The starting design was a helical minibinder of 79 residues, which sat against a bacterial Knr4/Smi1-like domain-containing protein with its third helix lying across the target's loops. All structures and binding effects described here were computed, and none was measured.

Target sequence: MNMNDLNEAFQLINDFGGDFEGEKDIALIEKAESALNLKFPPSYRVFLKTLGCGDIEGLEFYGLIDDNFESSSVPNAIWLTLHERKASGLPNHLVLIYGLDDGTFYAVDTKTTGLDGENPIVRYGANGVAEKVADSFGSFLLSELKTVL

Starting binder sequence: GARELAEAEAELRRLAFGAGSIPVRPLVQAIERLLAQLNAIEEDNEEEREDKRDLREQIESQLEYQQRRLARQEERERQ

A model of the two together, with the target as the first chain:
Amino acid sequence: MNMNDLNEAFQLINDFGGDFEGEKDIALIEKAESALNLKFPPSYRVFLKTLGCGDIEGLEFYGLIDDNFESSSVPNAIWLTLHERKASGLPNHLVLIYGLDDGTFYAVDTKTTGLDGENPIVRYGANGVAEKVADSFGSFLLSELKTVL
Amino acid sequence: GARELAEAEAELRRLAFGAGSIPVRPLVQAIERLLAQLNAIEEDNEEEREDKRDLREQIESQLEYQQRRLARQEERERQ
């Protein structure tokens, strides 16, 4: 179900272009999960494996670049998540995947797992976790792409 | 000094978070200028030396990322 949304999103990216880092090894993804001490949901894992991170039509989606998690910057999601745990007390179950103009983020919330193995996407800011914005990363990606394509 | 380092960090954040909305070649040039500005900032103590080194590494990481984006853009233009 949610893989259908991810696949549709990938088709939109293929059709309209974009600028993504590209394929990442499973070993790097496992290193990232170890560094964050959590497991990525299926659709985010496939996104990391296939595209890594990147941008399309002004939308930038955080993910994986390389194994430099300590001295990097956005759009390295691992660096950003670790940085915000230290600097602002980001809860350990959140993975930051998108930054908004007002300084808030969208995040994968690994504390909640649906029947399909997916984690919801929530908004996170100065007052903590606010609303759920999608049932999965795949649905989130498709929804964001539809706002600009 | 500390104020100058904070200003450089703020500029890096502005460039990095705005990267998807800025044409990549001017963005690379802005990051190069920021790196030069950082290198000219004097450290007043050991904490500032550590902060400057950490910020330089972050700027260099962002520069490498945007240089790869520029290279991909140029490759697409050849096709």
């Amino acid at each position: 179900m949610n893989m259908n949304d991810l696949n549709e999103a990938f088709q939109l990216i293929n059709d309209f272009g974009g600028d993504f880092e590209g394929e990442k090894d499973i070993a790097l993804i496992e290193k990232a999960e170890s560094a964050l001490n959590l497991k990525f949901p299926p659709s985010y894992r496939v996104f990391l494996k296939t595209l890594g991170c990147g941008d399309i039509e002004g939308l930038e989606f955080y993910g994986l670049i390389d194994d430099n998690f300590e001295s990097s910057s956005v759009p390295n999601a691992i660096w950003l998540t670790l940085h915000e745990r230290k600097a602002s007390g980001l809860p350990n179950h959140l993975v930051l995947i998108y930054g908004l103009d007002d300084g808030t983020f969208y995040a994968v919330d690994t504390k909640t797992t649906g029947l399909d193995g997916e984690n919801p996407i929530v908004r996170y800011g100065a007052n903590g976790v606010a609303e759920k914005v999608a049932d999965s990363f795949g649905s989130f990606l498709l929804s964001e792409l539809k706002t600009v394509l | 000094g500390a104020r100058e380092l904070a200003e450089a960090e703020a500029e890096l954040r502005r460039l990095a978070f705005g990267a998807g909305s800025i044409p990549v070649r001017p963005l690379v040039q802005a990051i190069e200028r920021l790196l030069a500005q950082l290198n000219a900032i004097e450290e007043d103590n050991e904490e500032e030396r550590e902060d400057k080194r950490d910020l330089r590494e972050q700027i260099e990481s962002q520069l490498e990322y945007q240089q790869r984006r520029l290279a991909r853009q140029e490759e697409r233009e050849r096709q």

Along helix 3, the binder's Glu57, Ser61 and Gln62 hydrogen-bonded to the target loop running from Ser71 to Val74. Tyr65 packed against the target next, and beyond it Arg68, Arg69, Arg72 and Arg76 faced an acidic patch formed by target Asp19, Glu21 and Asp55. Binder helix 1 contributed Phe17. Each mutant was made from the current lead, the best binder up to that point.

## Tyr65 to Met

Binder Tyr65, which lay against target Glu21, Cys53, Ile65 and Pro75, became Met. The mutant was predicted to bind far more weakly and was dropped. It could not be placed reliably on the target, suggesting that a slim, flexible chain was a poor substitute for the broad ring.

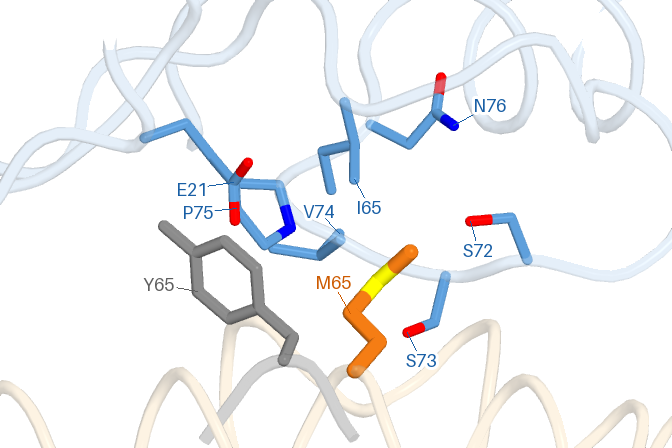
Tyr65 to Met near target Glu21, Ile65 and Pro75, with the old side chain gray, the new one orange and target residues blue. Only one of the repeated predictions is pictured each time, with dashes for its possible hydrogen bonds; the description keeps to bonds found in a majority of the models.

## Phe17 to Val and Arg72 to Tyr

Phe17 to Val shrank a residue resting on target Val74 and Phe105, while Arg72 to Tyr replaced one paired with target Asp19 and Glu21. Together they were predicted to be very harmful, and neither was kept. No trustworthy binding mode emerged; lost packing, lost charge or both could have been responsible.

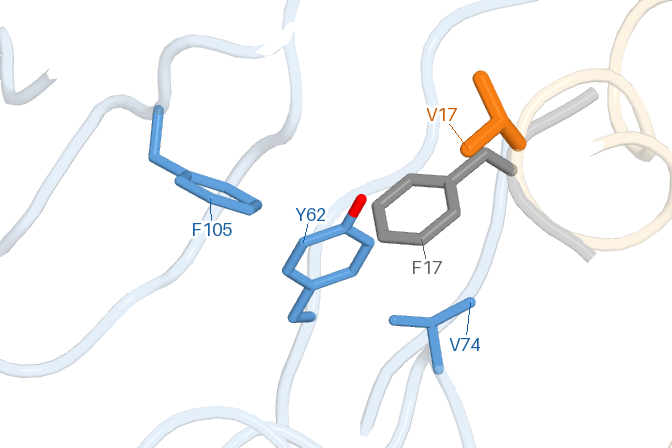
Phe17 to Val, overlaid on the earlier design's pose, beside target Tyr62, Val74 and Phe105.

## Gln62 to Thr

Gln62 hydrogen-bonded to target Ser73 and the backbone of Val74. With Thr in its place, the design was predicted to bind more tightly and became the current lead. Thr62 only grazed Ser73, binder Gln58 gained a hydrogen bond to the target's Ser72 backbone, and binder Arg69 lost its salt bridge to target Asp19. These contacts did not readily explain the gain.

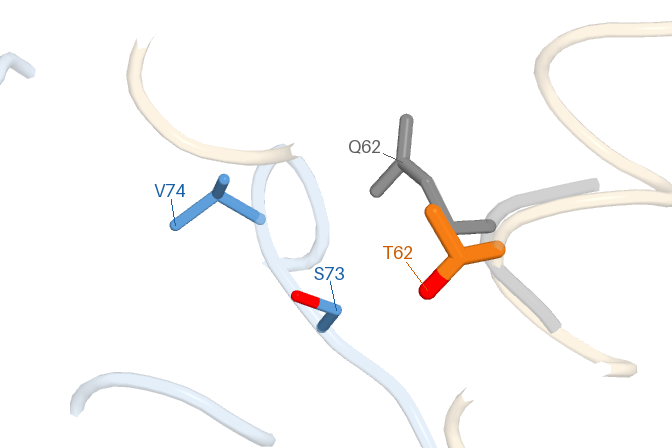
Gln62 to Thr beside target Ser73 and Val74.

## Thr62 to Lys and Arg76 to Gln

Thr62, in light contact with target Ser73, became Lys, and Arg76, paired with target Asp19, became Gln. This mutant was predicted to bind more weakly and was set aside. Lys62 hydrogen-bonded to target Ser73 and Val74, but Gln76 found no lasting partner. The missing salt bridge may have outweighed the new bonds, although Lys62 could also have carried a cost.

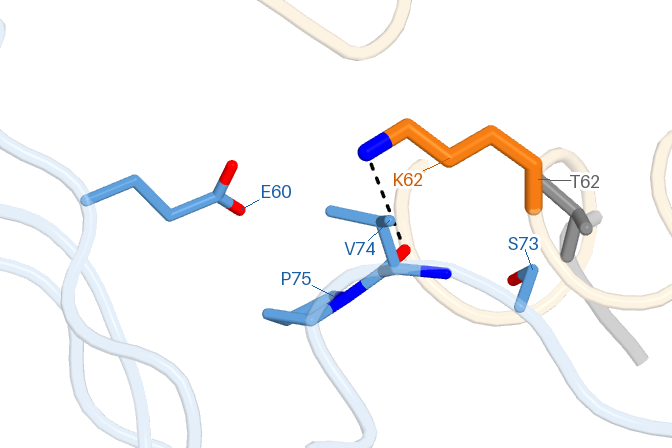
Thr62 to Lys with target Glu60, Ser73, Val74 and Pro75.

## Ser21 to Lys

On helix 1, Ser21 had no regular contact with the target. Changing it to Lys was predicted to be harmless but no improvement, so Ser stayed. Lys21 reached target Asp101, perhaps forming the kind of exposed salt bridge that gains little over contact with water.

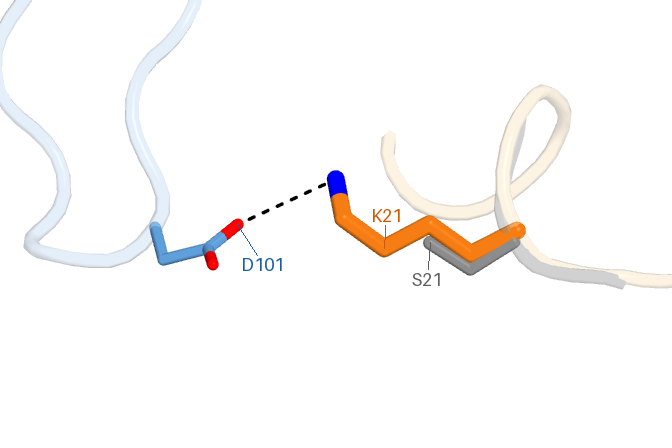
Ser21 to Lys and target Asp101.

## Ala16 to Thr and Arg72 to Lys

Ala16 to Thr enlarged a residue that brushed target Glu60, Ser73 and Val74, and Arg72 to Lys altered the link to target Asp19 and Glu21. The pair was predicted to be harmful and went no further. Thr16 made the same faint contacts, whereas Lys72 traded both salt bridges for a hydrogen bond to the target's Phe20 backbone. Lysine may have lacked the breadth to span two carboxylates, though its effect was not isolated.

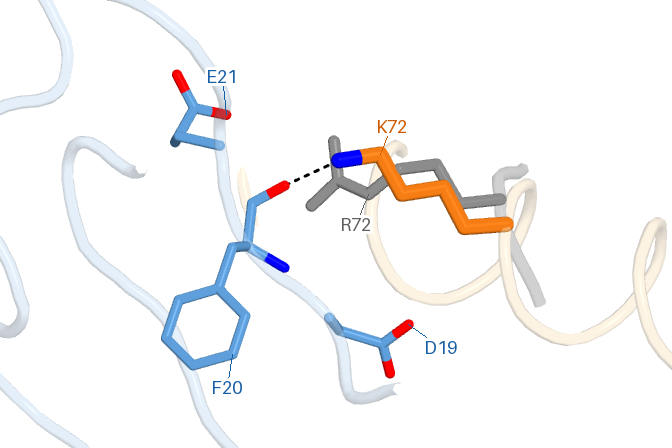
Arg72 to Lys near target Asp19, Phe20 and Glu21.

## Gly20 to Ser and Thr62 to Leu

Gly20, just within reach of target Gly58, became Ser, and Thr62, skimming target Ser73, became Leu. Predicted to bind more tightly, this mutant took over as the current lead. Ser20 sat against Gly58 and hydrogen-bonded to its backbone, while the backbone of Leu62 bonded to Ser73. Binder Ala16 now packed against target Val74, and binder Phe17 added target Tyr62 and Leu80. Helix 1 seemed better seated, but this comparison could not divide the credit.

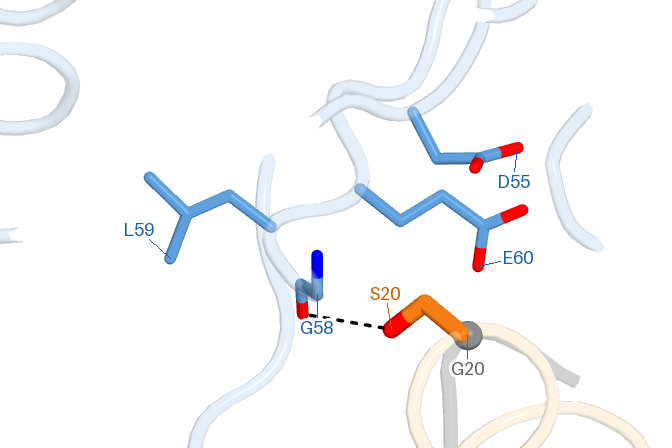
Gly20 to Ser beside target Asp55, Gly58, Leu59 and Glu60.

## Arg68 to Lys and Arg72 to Lys

Arg68 paired with target Glu21, and Arg72 with both Asp19 and Glu21. When both became Lys, the design was predicted to bind more weakly, so the arginines stayed. Lys68 kept its partner, but Lys72 held only Asp19, and binder Glu57, Ser61 and Tyr65 each lost a contact. Since the charge was unchanged, arginine's reach and forked tip probably mattered.

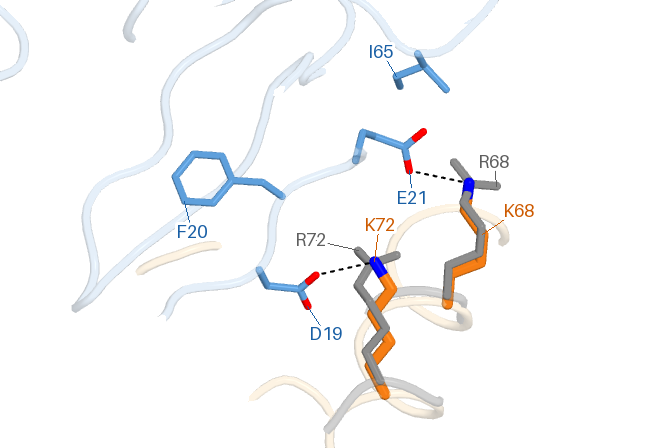
Arg68 to Lys and Arg72 to Lys facing target Asp19, Phe20, Glu21 and Ile65.

## Arg13 to Phe

In the current lead, Arg13 formed a salt bridge with target Glu84. Mutation to Phe left predicted binding about the same and was not adopted. The ring lay against target Trp79 and His83, while binder Ala16, Phe17 and Gln58 each lost some packing. It looked like an even exchange.

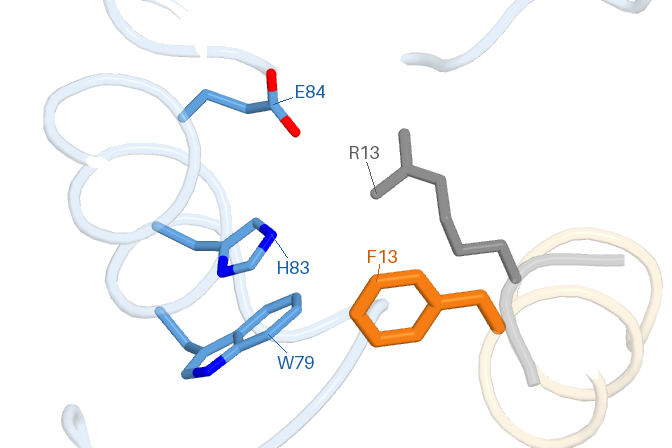
Arg13 to Phe near target Trp79, His83 and Glu84.

## Arg69 to Gln and Gln73 to Tyr

Arg69, the partner of target Asp55, became Gln, and Gln73, which had no persistent target contact, became Tyr. The combination was predicted to be very harmful and was discarded. Gln69 merely brushed target Asp19 and Glu21, Tyr73 stayed unengaged, and binder Ala16, Leu62 and Tyr65 lost contacts. Losing the Asp55 salt bridge was the likelier cause, but Tyr73 could not be excluded.

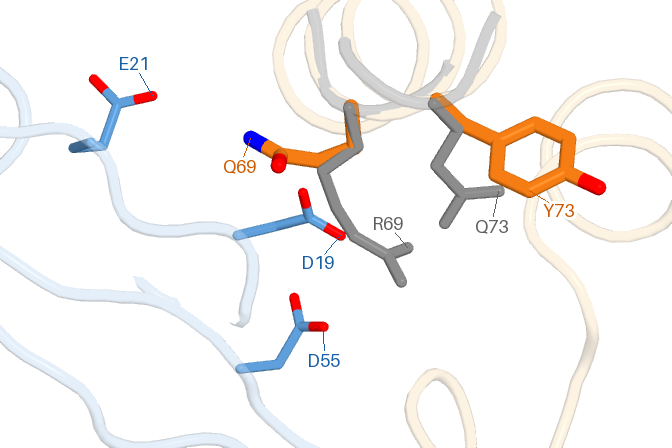
Arg69 to Gln and Gln73 to Tyr with target Asp19, Glu21 and Asp55.

## Arg72 to Met and Arg76 to Met

Met replaced both Arg72, which bridged target Asp19 and Glu21, and Arg76, which also paired with Asp19. The mutant was predicted to bind far more weakly, and the current lead stood. No dependable placement was found, plausibly because methionine offered length without any charge for the acidic patch.

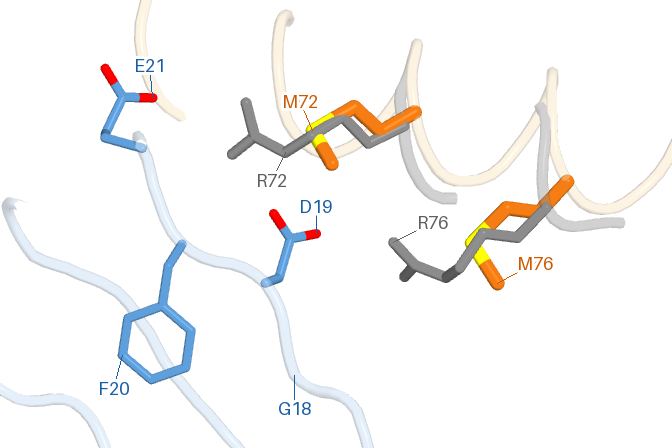
Arg72 to Met and Arg76 to Met, overlaid on the earlier design's pose, near target Asp19, Phe20 and Glu21.

## Phe17 to Leu

Phe17 by now nestled among target Tyr62, Val74, Leu80 and Phe105. Replacing it with Leu was predicted to be harmful, so Phe remained. Leu17 only skimmed Tyr62, Val74 and Phe105, suggesting that this hydrophobic site needed the size and shape of the ring.

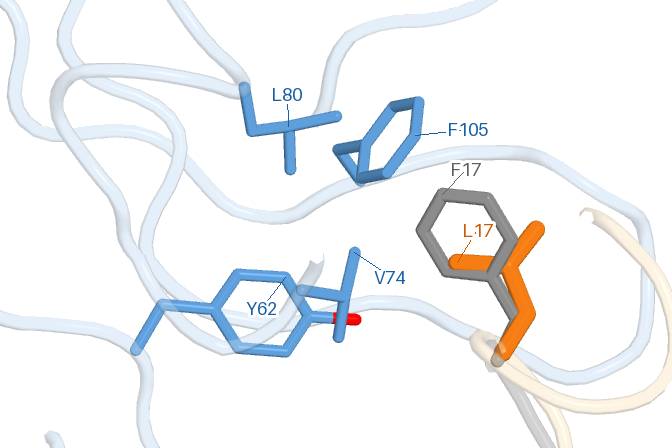
Phe17 to Leu among target Tyr62, Val74, Leu80 and Phe105.

## Gln58 to Thr

Binder Gln58, resting on target Trp79, was shortened to Thr. The mutation was predicted to be neutral and was not carried forward. Thr58 still reached Trp79 and added target Ser73, so either side chain apparently supplied adequate packing.

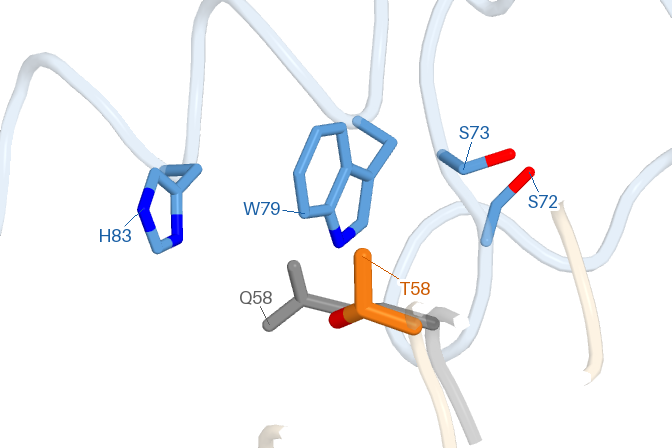
Gln58 to Thr beside target Ser72, Ser73, Trp79 and His83.

## Leu12 to Tyr

Leu12 on helix 1 had no lasting contact with the target. With Tyr there, the design was predicted to bind more tightly, making it the current lead. Tyr12 packed against target Trp79 and hydrogen-bonded to target Ser73 and the Val74 backbone, while binder Leu62 lost its bond to Ser73. Tyrosine probably suited the spot by offering both a ring for the tryptophan and a hydroxyl for the loop.

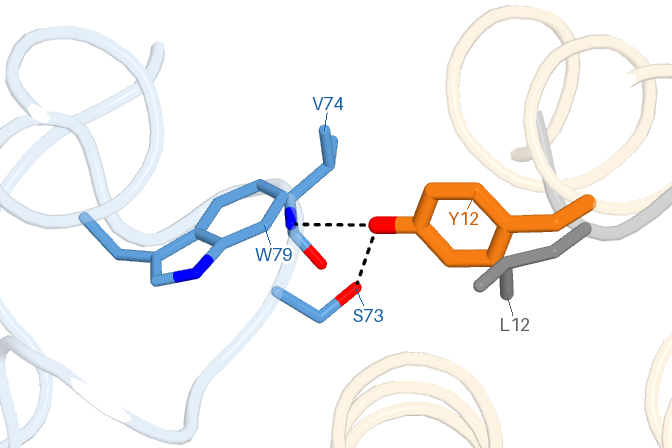
Leu12 to Tyr with target Ser73, Val74 and Trp79.

## Ser20 to Gly

Ser20, hydrogen-bonded to the target's Gly58 backbone, was returned to Gly. Predicted binding hardly moved, and the current lead kept Ser. Gly20 made only glancing contact with target Asp55, Gly58 and Glu60. The hydrogen bond thus seemed dispensable, hinting that Leu62 had supplied the earlier joint gain, although Tyr12 had since changed the setting.

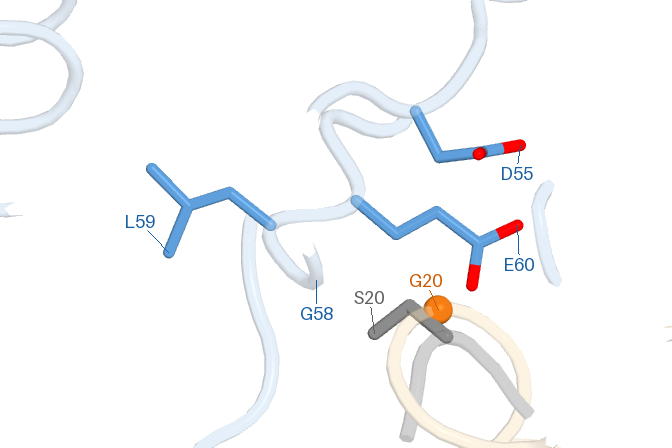
Ser20 to Gly near target Asp55, Gly58, Leu59 and Glu60.

## Gln67 to Arg

Gln67, on helix 3 but without a steady target partner, became Arg. This was predicted to be harmless, with no gain, and was left out. Arg67 also failed to engage, suggesting that extra positive charge did little without an acid in reach.

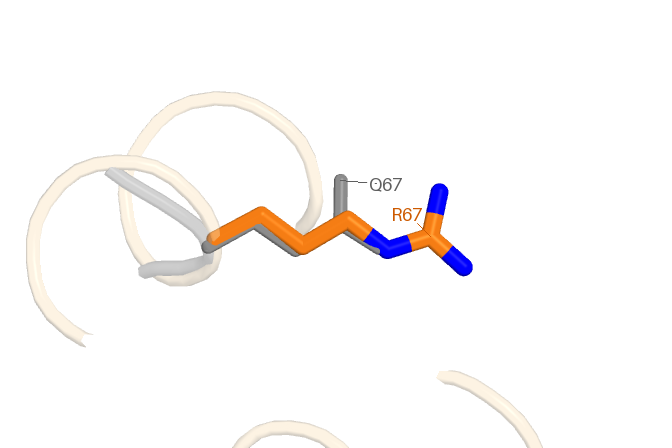
Gln67 to Arg, with no target residue close enough to be drawn.

## Ser20 to Ala and Glu64 to Ala

Ala replaced both Ser20, which lay against target Gly58, and Glu64, which made no consistent target contact. The mutant was predicted to bind about as tightly as the current lead and did not displace it. Ala20 packed against target Gly58 and Glu60, and Ala64 remained unengaged. Neither polar side chain appeared necessary.

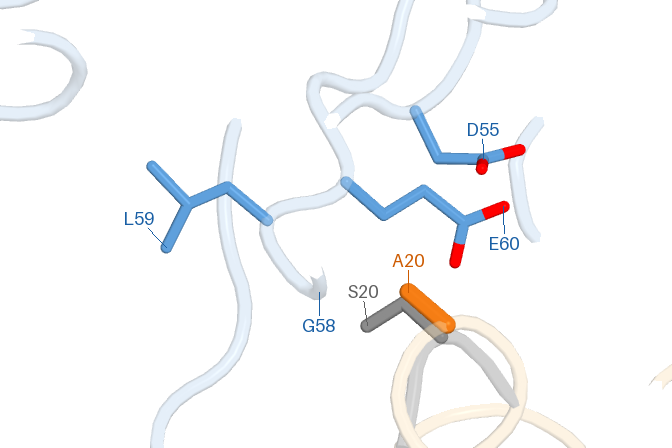
Ser20 to Ala beside target Asp55, Gly58, Leu59 and Glu60.

## The best design and what the target favored

The highest-ranked design was the Leu12 to Tyr mutant, which also carried Gly20 to Ser and, by way of Thr, Gln62 to Leu. It had a confidently modelled interface and was predicted to bind far more tightly than the start.

Final binder sequence: GARELAEAEAEYRRLAFGASSIPVRPLVQAIERLLAQLNAIEEDNEEEREDKRDLREQIESLLEYQQRRLARQEERERQ

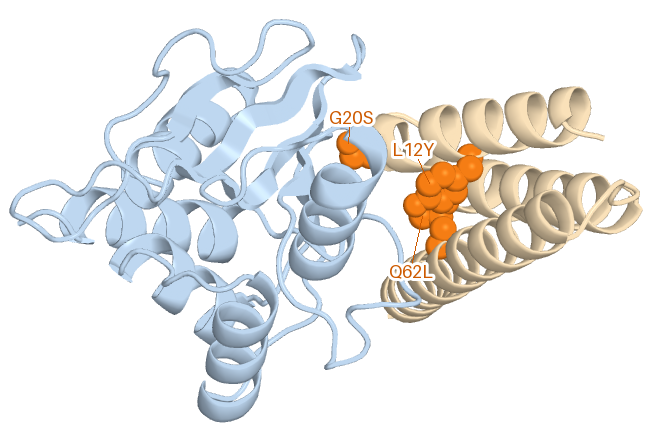
The whole final complex, with the target pale blue, the binder pale orange and side chains that differ from the start as orange spheres.

The predictions favored three aromatic anchors on the binder, each supported by a single mutation. Tyr12 joined target Trp79 to the Ser73 loop, Phe17 filled the site around target Val74 and Phe105, and Tyr65 covered target Glu21, Cys53, Ile65 and Pro75. They also favored arginines at binder positions 68, 69, 72 and 76, opposite target Asp19, Glu21 and Asp55. Every mutant that replaced any of these fared worse, although none was changed alone.

Binder Glu57 and Ser61 held the target's serine-rich loop but were never varied. At binder position 62, Thr was preferred to Gln, and Leu possibly to Thr. Position 20 accepted Gly, Ala or Ser, position 13 Arg or Phe, and position 58 Gln or Thr, while added charge at 21 or 67 brought no predicted benefit. The changes to avoid, on these predictions, were swapping the anchor rings for aliphatic side chains and replacing the arginines at the acidic patch, even with lysine.